Q: The target is a single-stranded DNA-binding protein from the Bacteroidota/Chlorobiota group.

Target sequence: MSRSLNKVMLIGNIGKDPEVNFTPSGIPVATFSLATTEAWKDKDGHFQEKTEWHTIISWRGLAEIAQRHIHKGAKLYVEGRIQSRTFDDKDGHRRYFTEILADNIIMLDTKQRADGSPNDTHSQGNSPENQHNPIHPNNDIPF

Starting antibody Fv, numbered sequentially along each chain: VH: EVQLQQSGPELVKPGASVKISCKASGYTSKNKAINWVKQSHGKNLEWIGLINLEKGKTRYNQKFKGKATLTVDKSSRTAYMELLSLTSEDSAVYYCARSLNPSLLLDVWGAGTTVTVSS VL: DIQMTQTTSSLSASLGDRVTISCRASQDISDNLHWYQQKPDGTVNLLIFYANYLESGVPSRFSGSGSGTDYSLTISNLEQEDIATYFCQQNYDLTPTFGGGTKLEIK

Computed backbone of the complex, before any changes:
């Protein structure tokens, strides 16, 4: 028998308030993008910086926490697992995207930054976002 | 902070109807629902139904269809519940409570309205 | 409808005790279980949502546990202000239902 590990741990800032949707049965799901930034010196000694955007999906209690307590610019620790998804768009083109299914989220806003800077909740400008098929509530639900 | 302010106690006769209110203050434009919960004899809690404050859409517990009617005044953000054809079985404390879109988690509760049906 | 059962209707304990209140659902509700506190004056507050998440402002001596059909609310280090009736509620289906309540008293 084979064993495997699918685990992700991220610390970063979110760019927008979480988007919360509900399944037809009323189960909440929250979606937000988490930015992680890496900096290094290249071989010429110049400082380089790369921001990676991660799509975070949270369910049930974590979704409710996200809806109520997580706001634009929040600094979070997120752990979970990778989930790759595909769907065909309206024009029939296959779309691929990767999501992080959250198992735990910890808010870090009260922690002072290591370099002494104030916690900056502003996200790095706009990024291209991979689209995924969001979960939408049933129209028969009064919400 | 969101607060729910309920109307005062009601003493009514059997066969009459009563209309009680729940005013939401501090409410945002986000989709919010006011739920109504009956508490009989100080113990048993029963969900009656909900109304969306923005859209006015309702959903009822099947048990209370025909007994309760939920309405909303959007301008004052006040939800109303009318109870029809009252009997002694309708004597209870009636709570309003907020849920966010459409989780039916009741995170803010009003103080309750006592309805007493006496002959 | 999903039936919620709190078999203990009344429970007495001493200050400082650890108290556990049980709630059972008639089917698997997948952690869609919430705990409410009703004070003697009728005030109702949310304590725990989705089985084990603590509502903001609720003392850390409150905790929730369980899964599937069986859930528990635990109060460690019982205080006078914890005199109340505790209700569980499911929102797994579109008709939420409540347990019958457990009244907590101090001996």
């Amino acid at each position: 028998m084979s064993r495997s590990l699918n685990k992700v741990m991220l610390i970063g800032n979110i760019g927008k308030d979480p988007e919360v949707n509900f399944t037809p049965s009323g189960i909440p799901v929250a979606t937000f993008s988490l930015a992680t930034t890496e900096a290094w010196k290249d071989k010429d000694g110049h400082f380089q910086e790369k921001t990676e955007w991660h799509t975070i999906i949270s369910w049930r209690g974590l979704a409710e926490i996200a809806q109520r307590h997580i706001h634009k610019g929040a600094k979070l620790y997120v752990e979970g697992r990778i989930q790759s998804r595909t769907f065909d768009d309206k024009d029939g083109h296959r779309r691929y995207f990767t999501e992080i299914l959250a198992d735990n989220i910890i808010m870090l806003d009260t922690k002072q930054r290591a370099d002494g800077s104030p916690n900056d909740t502003h996200s790095q400008g706009n990024s291209p976002e991979n689209q995924h098929n969001p979960i939408h509530p049933n129209n028969d639900i009064p919400f | 902070e969101v607060q729910l302010q309920q109307s005062g106690p009601e003493l009514v006769k059997p066969g009459a109807s009563v209309k009680i209110s729940c005013k939401a203050s501090g409410y945002t434009s986000k989709n919010k629902a006011i739920n109504w919960v009956k508490q009989s004899h100080g113990k048993n809690l029963e969900w009656i139904g909900l109304i969306n404050l923005e859209k006015g859409k309702t959903r009822y517990n099947q048990k209370f269809k025909g007994k309760a009617t939920l309405t909303v005044d959007k301008s004052s953000r006040t939800a109303y519940m009318e109870l029809l054809s009252l009997t002694s079985e309708d004597s209870a404390v009636y709570y309003c409570a907020r849920s966010l879109n459409p989780s039916l988690l009741l995170d803010v509760w009003g103080a309750g309205t006592t309805v007493t049906v006496s002959s | 409808d999903i039936q919620m059962t709190q078999t203990t209707s009344s429970l007495s304990a001493s200050l400082g005790d650890r108290v556990t209140i049980s709630c059972r659902a008639s089917q698997d509700i997948s952690d869609n279980l919430h705990w409410y506190q009703q004070k003697p004056d009728g005030t109702v507050n949310l304590l725990i949502f989705y089985a084990n998440y603590l509502e903001s402002g609720v003392p850390s001596r409150f905790s929730g546990s369980g899964s599937g059909t069986d859930y528990s609310l635990t109060i460690s280090n019982l205080e006078q202000e914890d005199i109340a009736t505790y209700f569980c509620q499911q929102n797994y289906d579109l008709t939420p239902t409540f347990g019958g309540g457990t009244k907590l008293e101090i001996k």

A: All structures and outcomes here are model predictions, and none has been tested experimentally.

Q: With H: and L: marking the antibody's heavy and light chains, and target residues unprefixed, is a variant with histidine in place of H:Asn101 and isoleucine in place of L:Leu94 worth pursuing for binding?

A: No, it is predicted to bind worse. In the starting design, H:Asn101 in CDR-H3 rests against Phe143, the target's last residue, while L:Leu94 in CDR-L3 has no steady contact. The variant cannot be placed reliably on the target. Histidine may fit poorly, but the two changes cannot be separated.

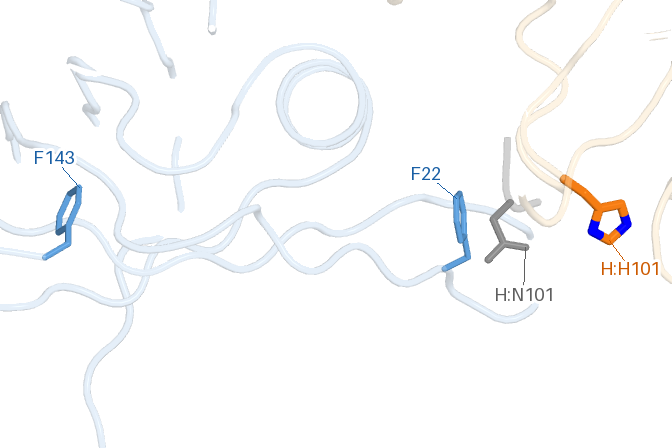
Histidine in place of H:Asn101 near Phe143 and Phe22, with the old side chain gray, the new one orange and target residues blue. In every panel, a dashed line is a polar contact in that particular model; the text goes by what most predictions agree on, which may be fewer bonds.

Q: Does phenylalanine in place of H:Leu100 make the antibody less effective at binding?

A: Yes, it is predicted to be less effective. This CDR-H3 leucine lies against Gln67 on a target helix, and the variant has no dependable pose. A larger, rigid ring may not fit there.

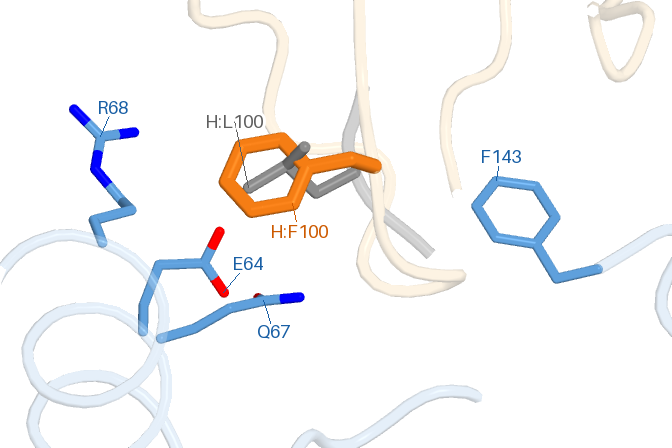
Phenylalanine in place of H:Leu100, overlaid on the earlier pose near Glu64, Gln67 and Arg68.

Q: In what direction, if any, would isoleucine in place of H:Asn101 move binding?

A: Downward, the model predicts, and the docking becomes uncertain. A hydrophobic residue might seem a good neighbor for Phe143, but both replacements so far suggest that asparagine's shape or polar amide matters.

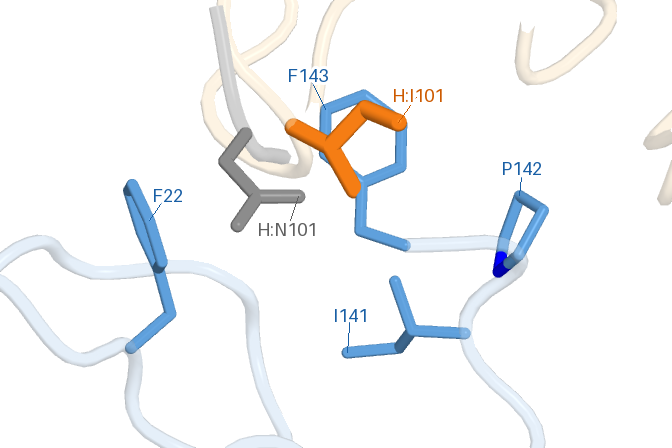
Isoleucine in place of H:Asn101, overlaid on the earlier pose near Phe22, Ile141 and Phe143.

Q: Does binding survive methionine in place of H:Leu50 together with serine in place of H:Thr58?

A: Yes, predicted binding is essentially intact. In CDR-H2, the flexible methionine keeps leucine's contact with Phe143 and also reaches Pro142, which serine, like threonine, only grazes. H:Asn52 gains a hydrogen bond to the Pro142 backbone, and H:Asn101 trades Phe143 for hydrogen bonds to Glu64 and Gln67. This brings no net gain, so the starting design remains the running best.

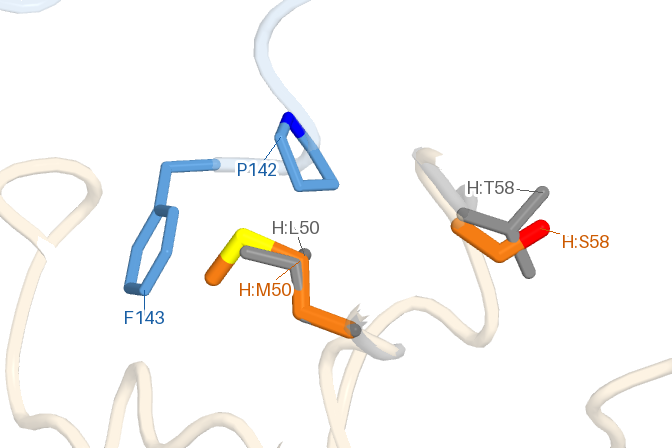
Methionine in place of H:Leu50 and serine in place of H:Thr58 near Pro142 and Phe143, with the old binder overlaid on the new pose.

Q: Is isoleucine in place of H:Asn52 predicted to strengthen or weaken binding?

A: It is predicted to weaken it. This CDR-H2 asparagine only brushes Phe143, so its contacts hardly explain why the variant finds no settled position. Perhaps the amide's ability to hydrogen-bond, seen in the previous variant, is useful.

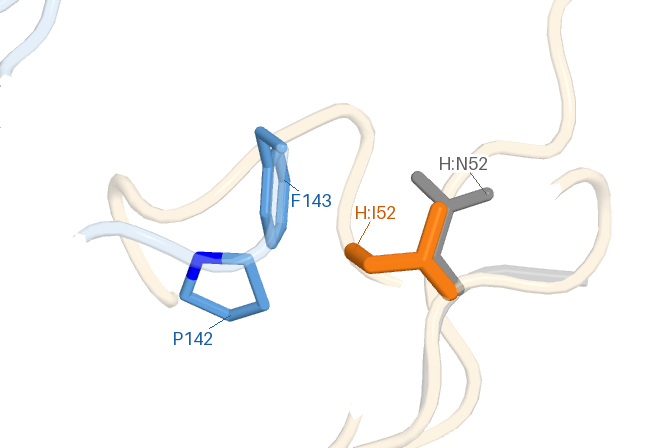
Isoleucine in place of H:Asn52, overlaid on the earlier pose near Pro142 and Phe143.

Q: What does lysine in place of L:Glu55 do to binding?

A: It weakens predicted binding. The CDR-L2 glutamate forms a salt bridge with Arg68 on the target helix. No trustworthy pose emerges with lysine, plausibly because an attraction gives way to repulsion between positive charges.

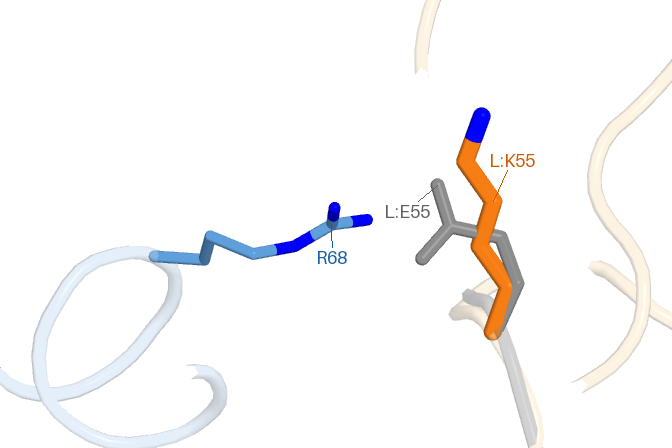
Lysine in place of L:Glu55, overlaid on the earlier pose near Arg68.

Q: Is phenylalanine in place of H:Arg59 worth pursuing?

A: No, binding is expected to be worse. The CDR-H2 arginine leans on Pro142, and the variant's placement is unresolved. Aromatic rings often suit proline, but this position may need arginine's reach or polar tip.

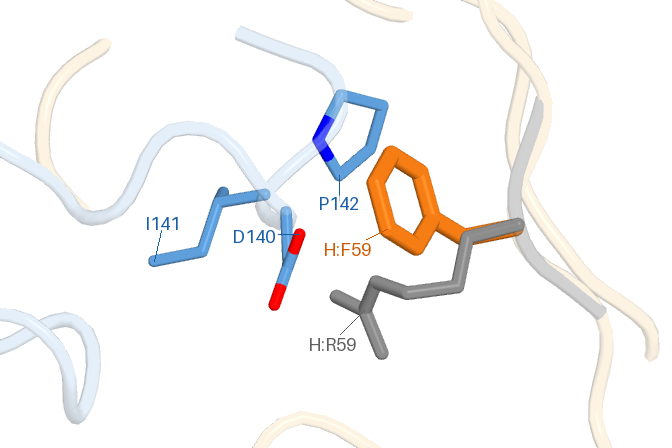
Phenylalanine in place of H:Arg59, overlaid on the earlier pose near Asp140, Ile141 and Pro142.

Q: Does glutamate in place of L:Tyr92 make binding less effective?

A: No, it is predicted to be more effective, and this becomes the running best. The CDR-L3 tyrosine only skims Ser25, and glutamate has no steady contact, so local contacts don't explain the gain. Elsewhere, H:Leu50 and H:Asn101 stop packing against Phe143. Hydrogen bonds form from H:Asn52 to the Pro142 backbone, H:Lys55 to the Phe143 backbone, and H:Asn101 to Glu64.

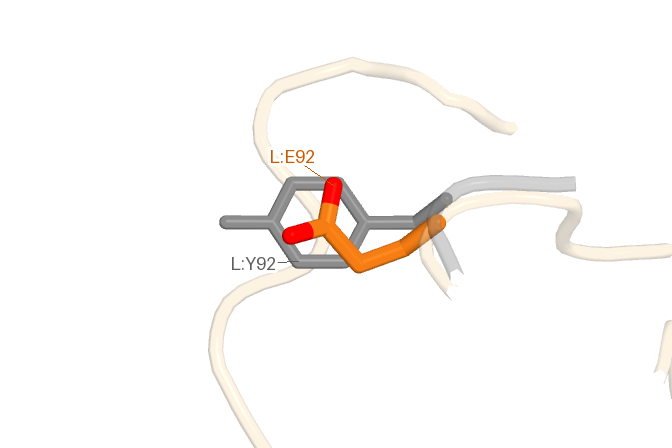
Glutamate in place of L:Tyr92, with no target residue close enough to be drawn.

Q: Which way, if any, would serine in place of H:Asn101 and tyrosine in place of H:Asp107 move binding?

A: Downward, by prediction. In the running best, H:Asn101 lies against Phe22 and hydrogen-bonds to Glu64 and Gln67, whereas the shorter serine merely grazes Phe22. At CDR-H3 position 107, tyrosine packs against Arg68, which aspartate scarcely reaches. The pose shifts and H:Leu100 meets Gln67, but H:Leu50, H:Asn52 and H:Lys55 lose contacts with Pro142 and Phe143. The lost hydrogen bonds may matter, though either change could be responsible.

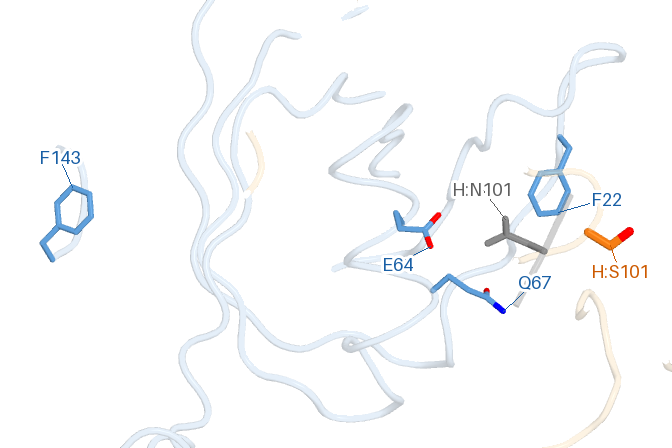
Serine in place of H:Asn101 near Phe22, Glu64, Gln67 and Phe143.

Q: Does binding survive lysine in place of H:Leu104 plus phenylalanine in place of L:Tyr53?

A: Yes, and it is predicted to improve, so both changes join the running best. The CDR-H3 leucine hardly meets Phe143, while lysine hydrogen-bonds to the Ser25 backbone in a target loop. In CDR-L2, phenylalanine covers Gly61, Leu62 and Ile65 as tyrosine does, suggesting that this nonpolar patch needs no hydroxyl.

The antibody also shifts. H:Leu100 settles against Phe22 and Gln67, H:Asp107 comes near the like-charged Glu64, and H:Ala33, H:Leu50 and H:Asn52 lose contacts with the target's tail. Neither change can be credited alone.

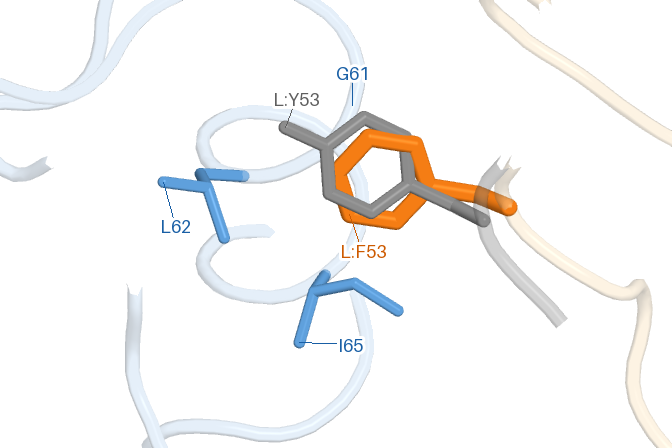
Phenylalanine in place of L:Tyr53 near Gly61, Leu62 and Ile65.

Q: Should arginine in place of L:Glu55 with aspartate in place of L:Glu92 strengthen or weaken binding?

A: The pair is predicted to weaken it greatly. In the running best, L:Glu55 pairs with Arg68 and L:Glu92 makes a backbone hydrogen bond with Ser25. The variant has no credible pose. As with lysine, a positive charge facing Arg68 is a likely cause, although the shorter aspartate may contribute.

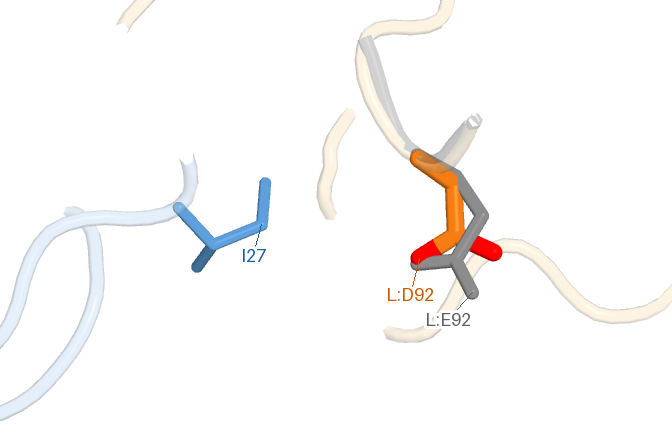
Aspartate in place of L:Glu92, overlaid on the earlier pose near Ile27.

Q: What do histidine in place of L:Tyr50 and aspartate in place of L:Asn91 do to binding?

A: They weaken predicted binding sharply. The CDR-L2 tyrosine spans Pro28, Arg60 and Gly61, while the CDR-L3 asparagine lightly touches Ser25 and Ile27. The model cannot settle on a complex. A smaller, more polar ring may cover that surface poorly, or a charge beside Ile27 may be costly.

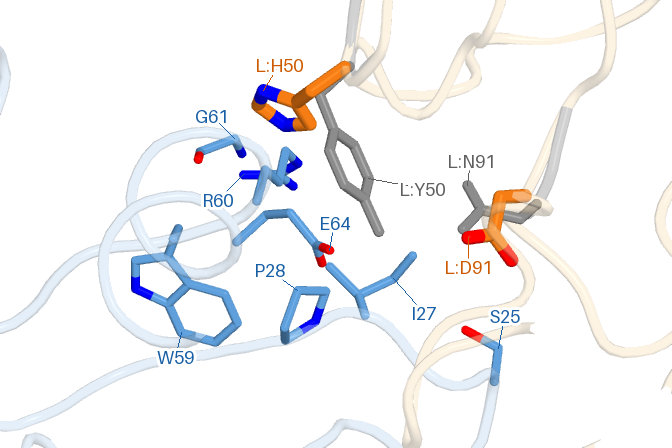
Histidine in place of L:Tyr50 and aspartate in place of L:Asn91, overlaid on the earlier pose near Ser25, Ile27, Pro28 and Arg60.

Q: Is the variant with serine in place of L:Asn32 worth pursuing?

A: Yes, it is predicted to bind better and becomes the running best. The CDR-L1 asparagine touches Ile27 and hydrogen-bonds to Arg60, and serine keeps only the hydrogen bond. The pose shifts, and L:Glu92 gains a salt bridge with Arg60. The smaller side chain may make room for those charges to meet.

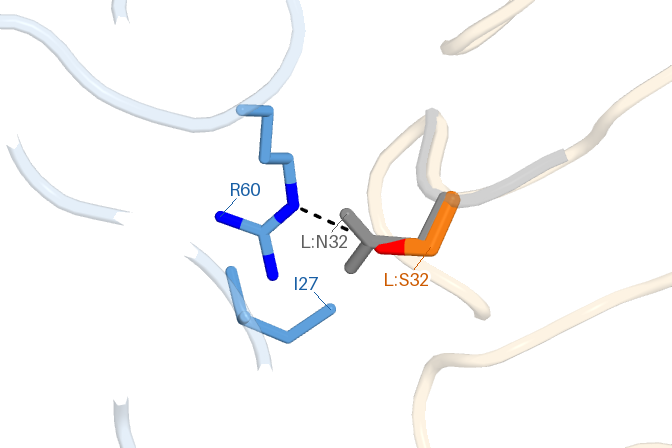
Serine in place of L:Asn32 near Ile27 and Arg60, with the old binder overlaid on the new pose.

Q: Does tyrosine in place of H:Asp107, on its own, make binding less effective?

A: Yes, less effective in the prediction. Tyrosine again packs against Arg68, where aspartate makes only glancing contact, so the added contact doesn't account for the result. Aspartate may help through its charge or by supporting the shape of CDR-H3.

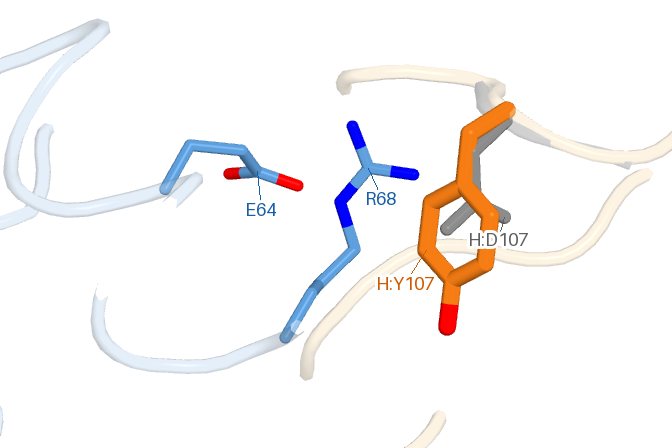
Tyrosine in place of H:Asp107 near Glu64 and Arg68, with the old binder overlaid on the new pose.

Q: Where, if anywhere, would histidine in place of H:Leu105 move binding?

A: Steeply downward, the model predicts. This CDR-H3 leucine sits against Glu64, and with histidine no reliable arrangement appears. Glutamate has a nonpolar stem as well as a charged tip, so leucine may provide a snug fit that a polar ring cannot.

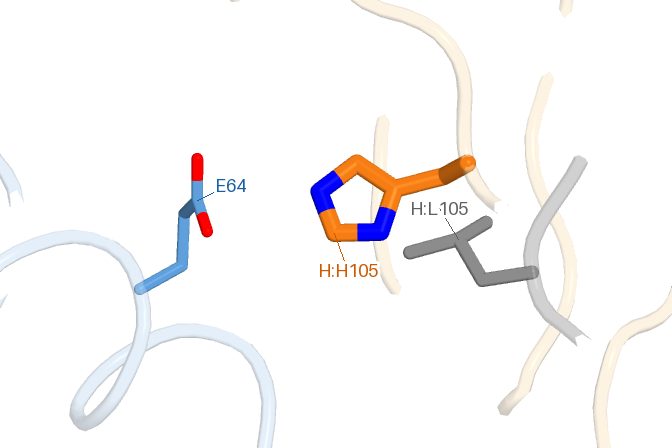
Histidine in place of H:Leu105 near Glu64.

Q: Does binding survive serine in place of H:Pro102 and aspartate in place of L:Ser30?

A: Yes, computed binding stays about level, and the running best stands. The CDR-H3 proline rests on Phe22, whereas serine only brushes Phe22, Ser25 and Gly26. In CDR-L1, aspartate keeps the backbone hydrogen bond with Arg60 and adds packing and a salt bridge to it. H:Asn101 gains contact with Phe22, while L:Tyr50 loses Pro28. Gains and losses may cancel, or both may be minor.

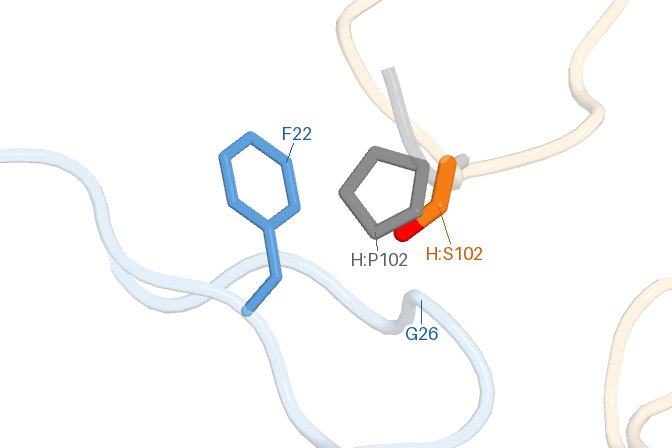
Serine in place of H:Pro102 near Phe22 and Gly26.

Q: Is aspartate in place of both L:Ser30 and L:Asn52 predicted to strengthen or weaken binding?

A: Neither; predicted binding stays about the same, and the changes are not kept. L:Asp30 again adds packing and a salt bridge with Arg60, while CDR-L2 position 52 loses its contact with Gln131. Arg60 already has L:Glu92 as a partner, so a second acid may add little.

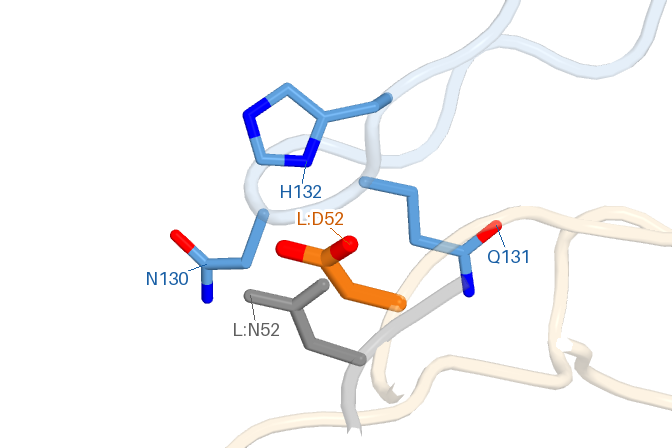
Aspartate in place of L:Asn52 near Asn130, Gln131 and His132.

Q: Which design is best overall?

A: The one carrying L:Glu92, H:Lys104, L:Phe53 and L:Ser32. It is predicted to bind far better than the start, with moderate confidence in the modelled interface.

Final sequence: VH: EVQLQQSGPELVKPGASVKISCKASGYTSKNKAINWVKQSHGKNLEWIGLINLEKGKTRYNQKFKGKATLTVDKSSRTAYMELLSLTSEDSAVYYCARSLNPSKLLDVWGAGTTVTVSS VL: DIQMTQTTSSLSASLGDRVTISCRASQDISDSLHWYQQKPDGTVNLLIFYANFLESGVPSRFSGSGSGTDYSLTISNLEQEDIATYFCQQNEDLTPTFGGGTKLEIK

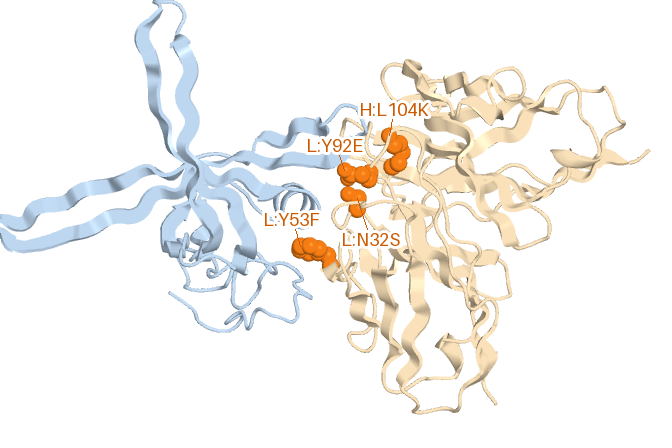
The whole final complex, with the target pale blue, the binder pale orange and side chains that differ from the start as orange spheres.

Q: What does this target want from a binder?

A: The predictions favor aromatic and nonpolar cover for its helix. L:Phe49, L:Tyr50 and L:Phe53 together cover Gly61, Leu62, Glu64 and Ile65, plus nearby Pro28 and Arg60, while H:Leu105 meets Glu64 and H:Leu100 meets Gln67. Phe22 is met by H:Leu100, H:Pro102 and H:Ser103.

They also favor acidic partners for two arginines: L:Glu55 for Arg68, and L:Glu92 for Arg60, with the small, polar L:Ser32 alongside. The target's Pro24 and Ser25 offer backbone hydrogen bonds to the long side chains of H:Arg59 and H:Lys104. The early contacts with Pro142 and Phe143 fade from the final interface.

The predictions argue against a positive charge facing Arg68, rings in place of H:Leu100, H:Leu105, H:Asp107 or H:Arg59, replacing H:Asn101, isoleucine in place of H:Asn52, and the pairing of L:His50 with L:Asp91. Extra contacts alone, even another salt bridge to Arg60, do not guarantee better predicted binding.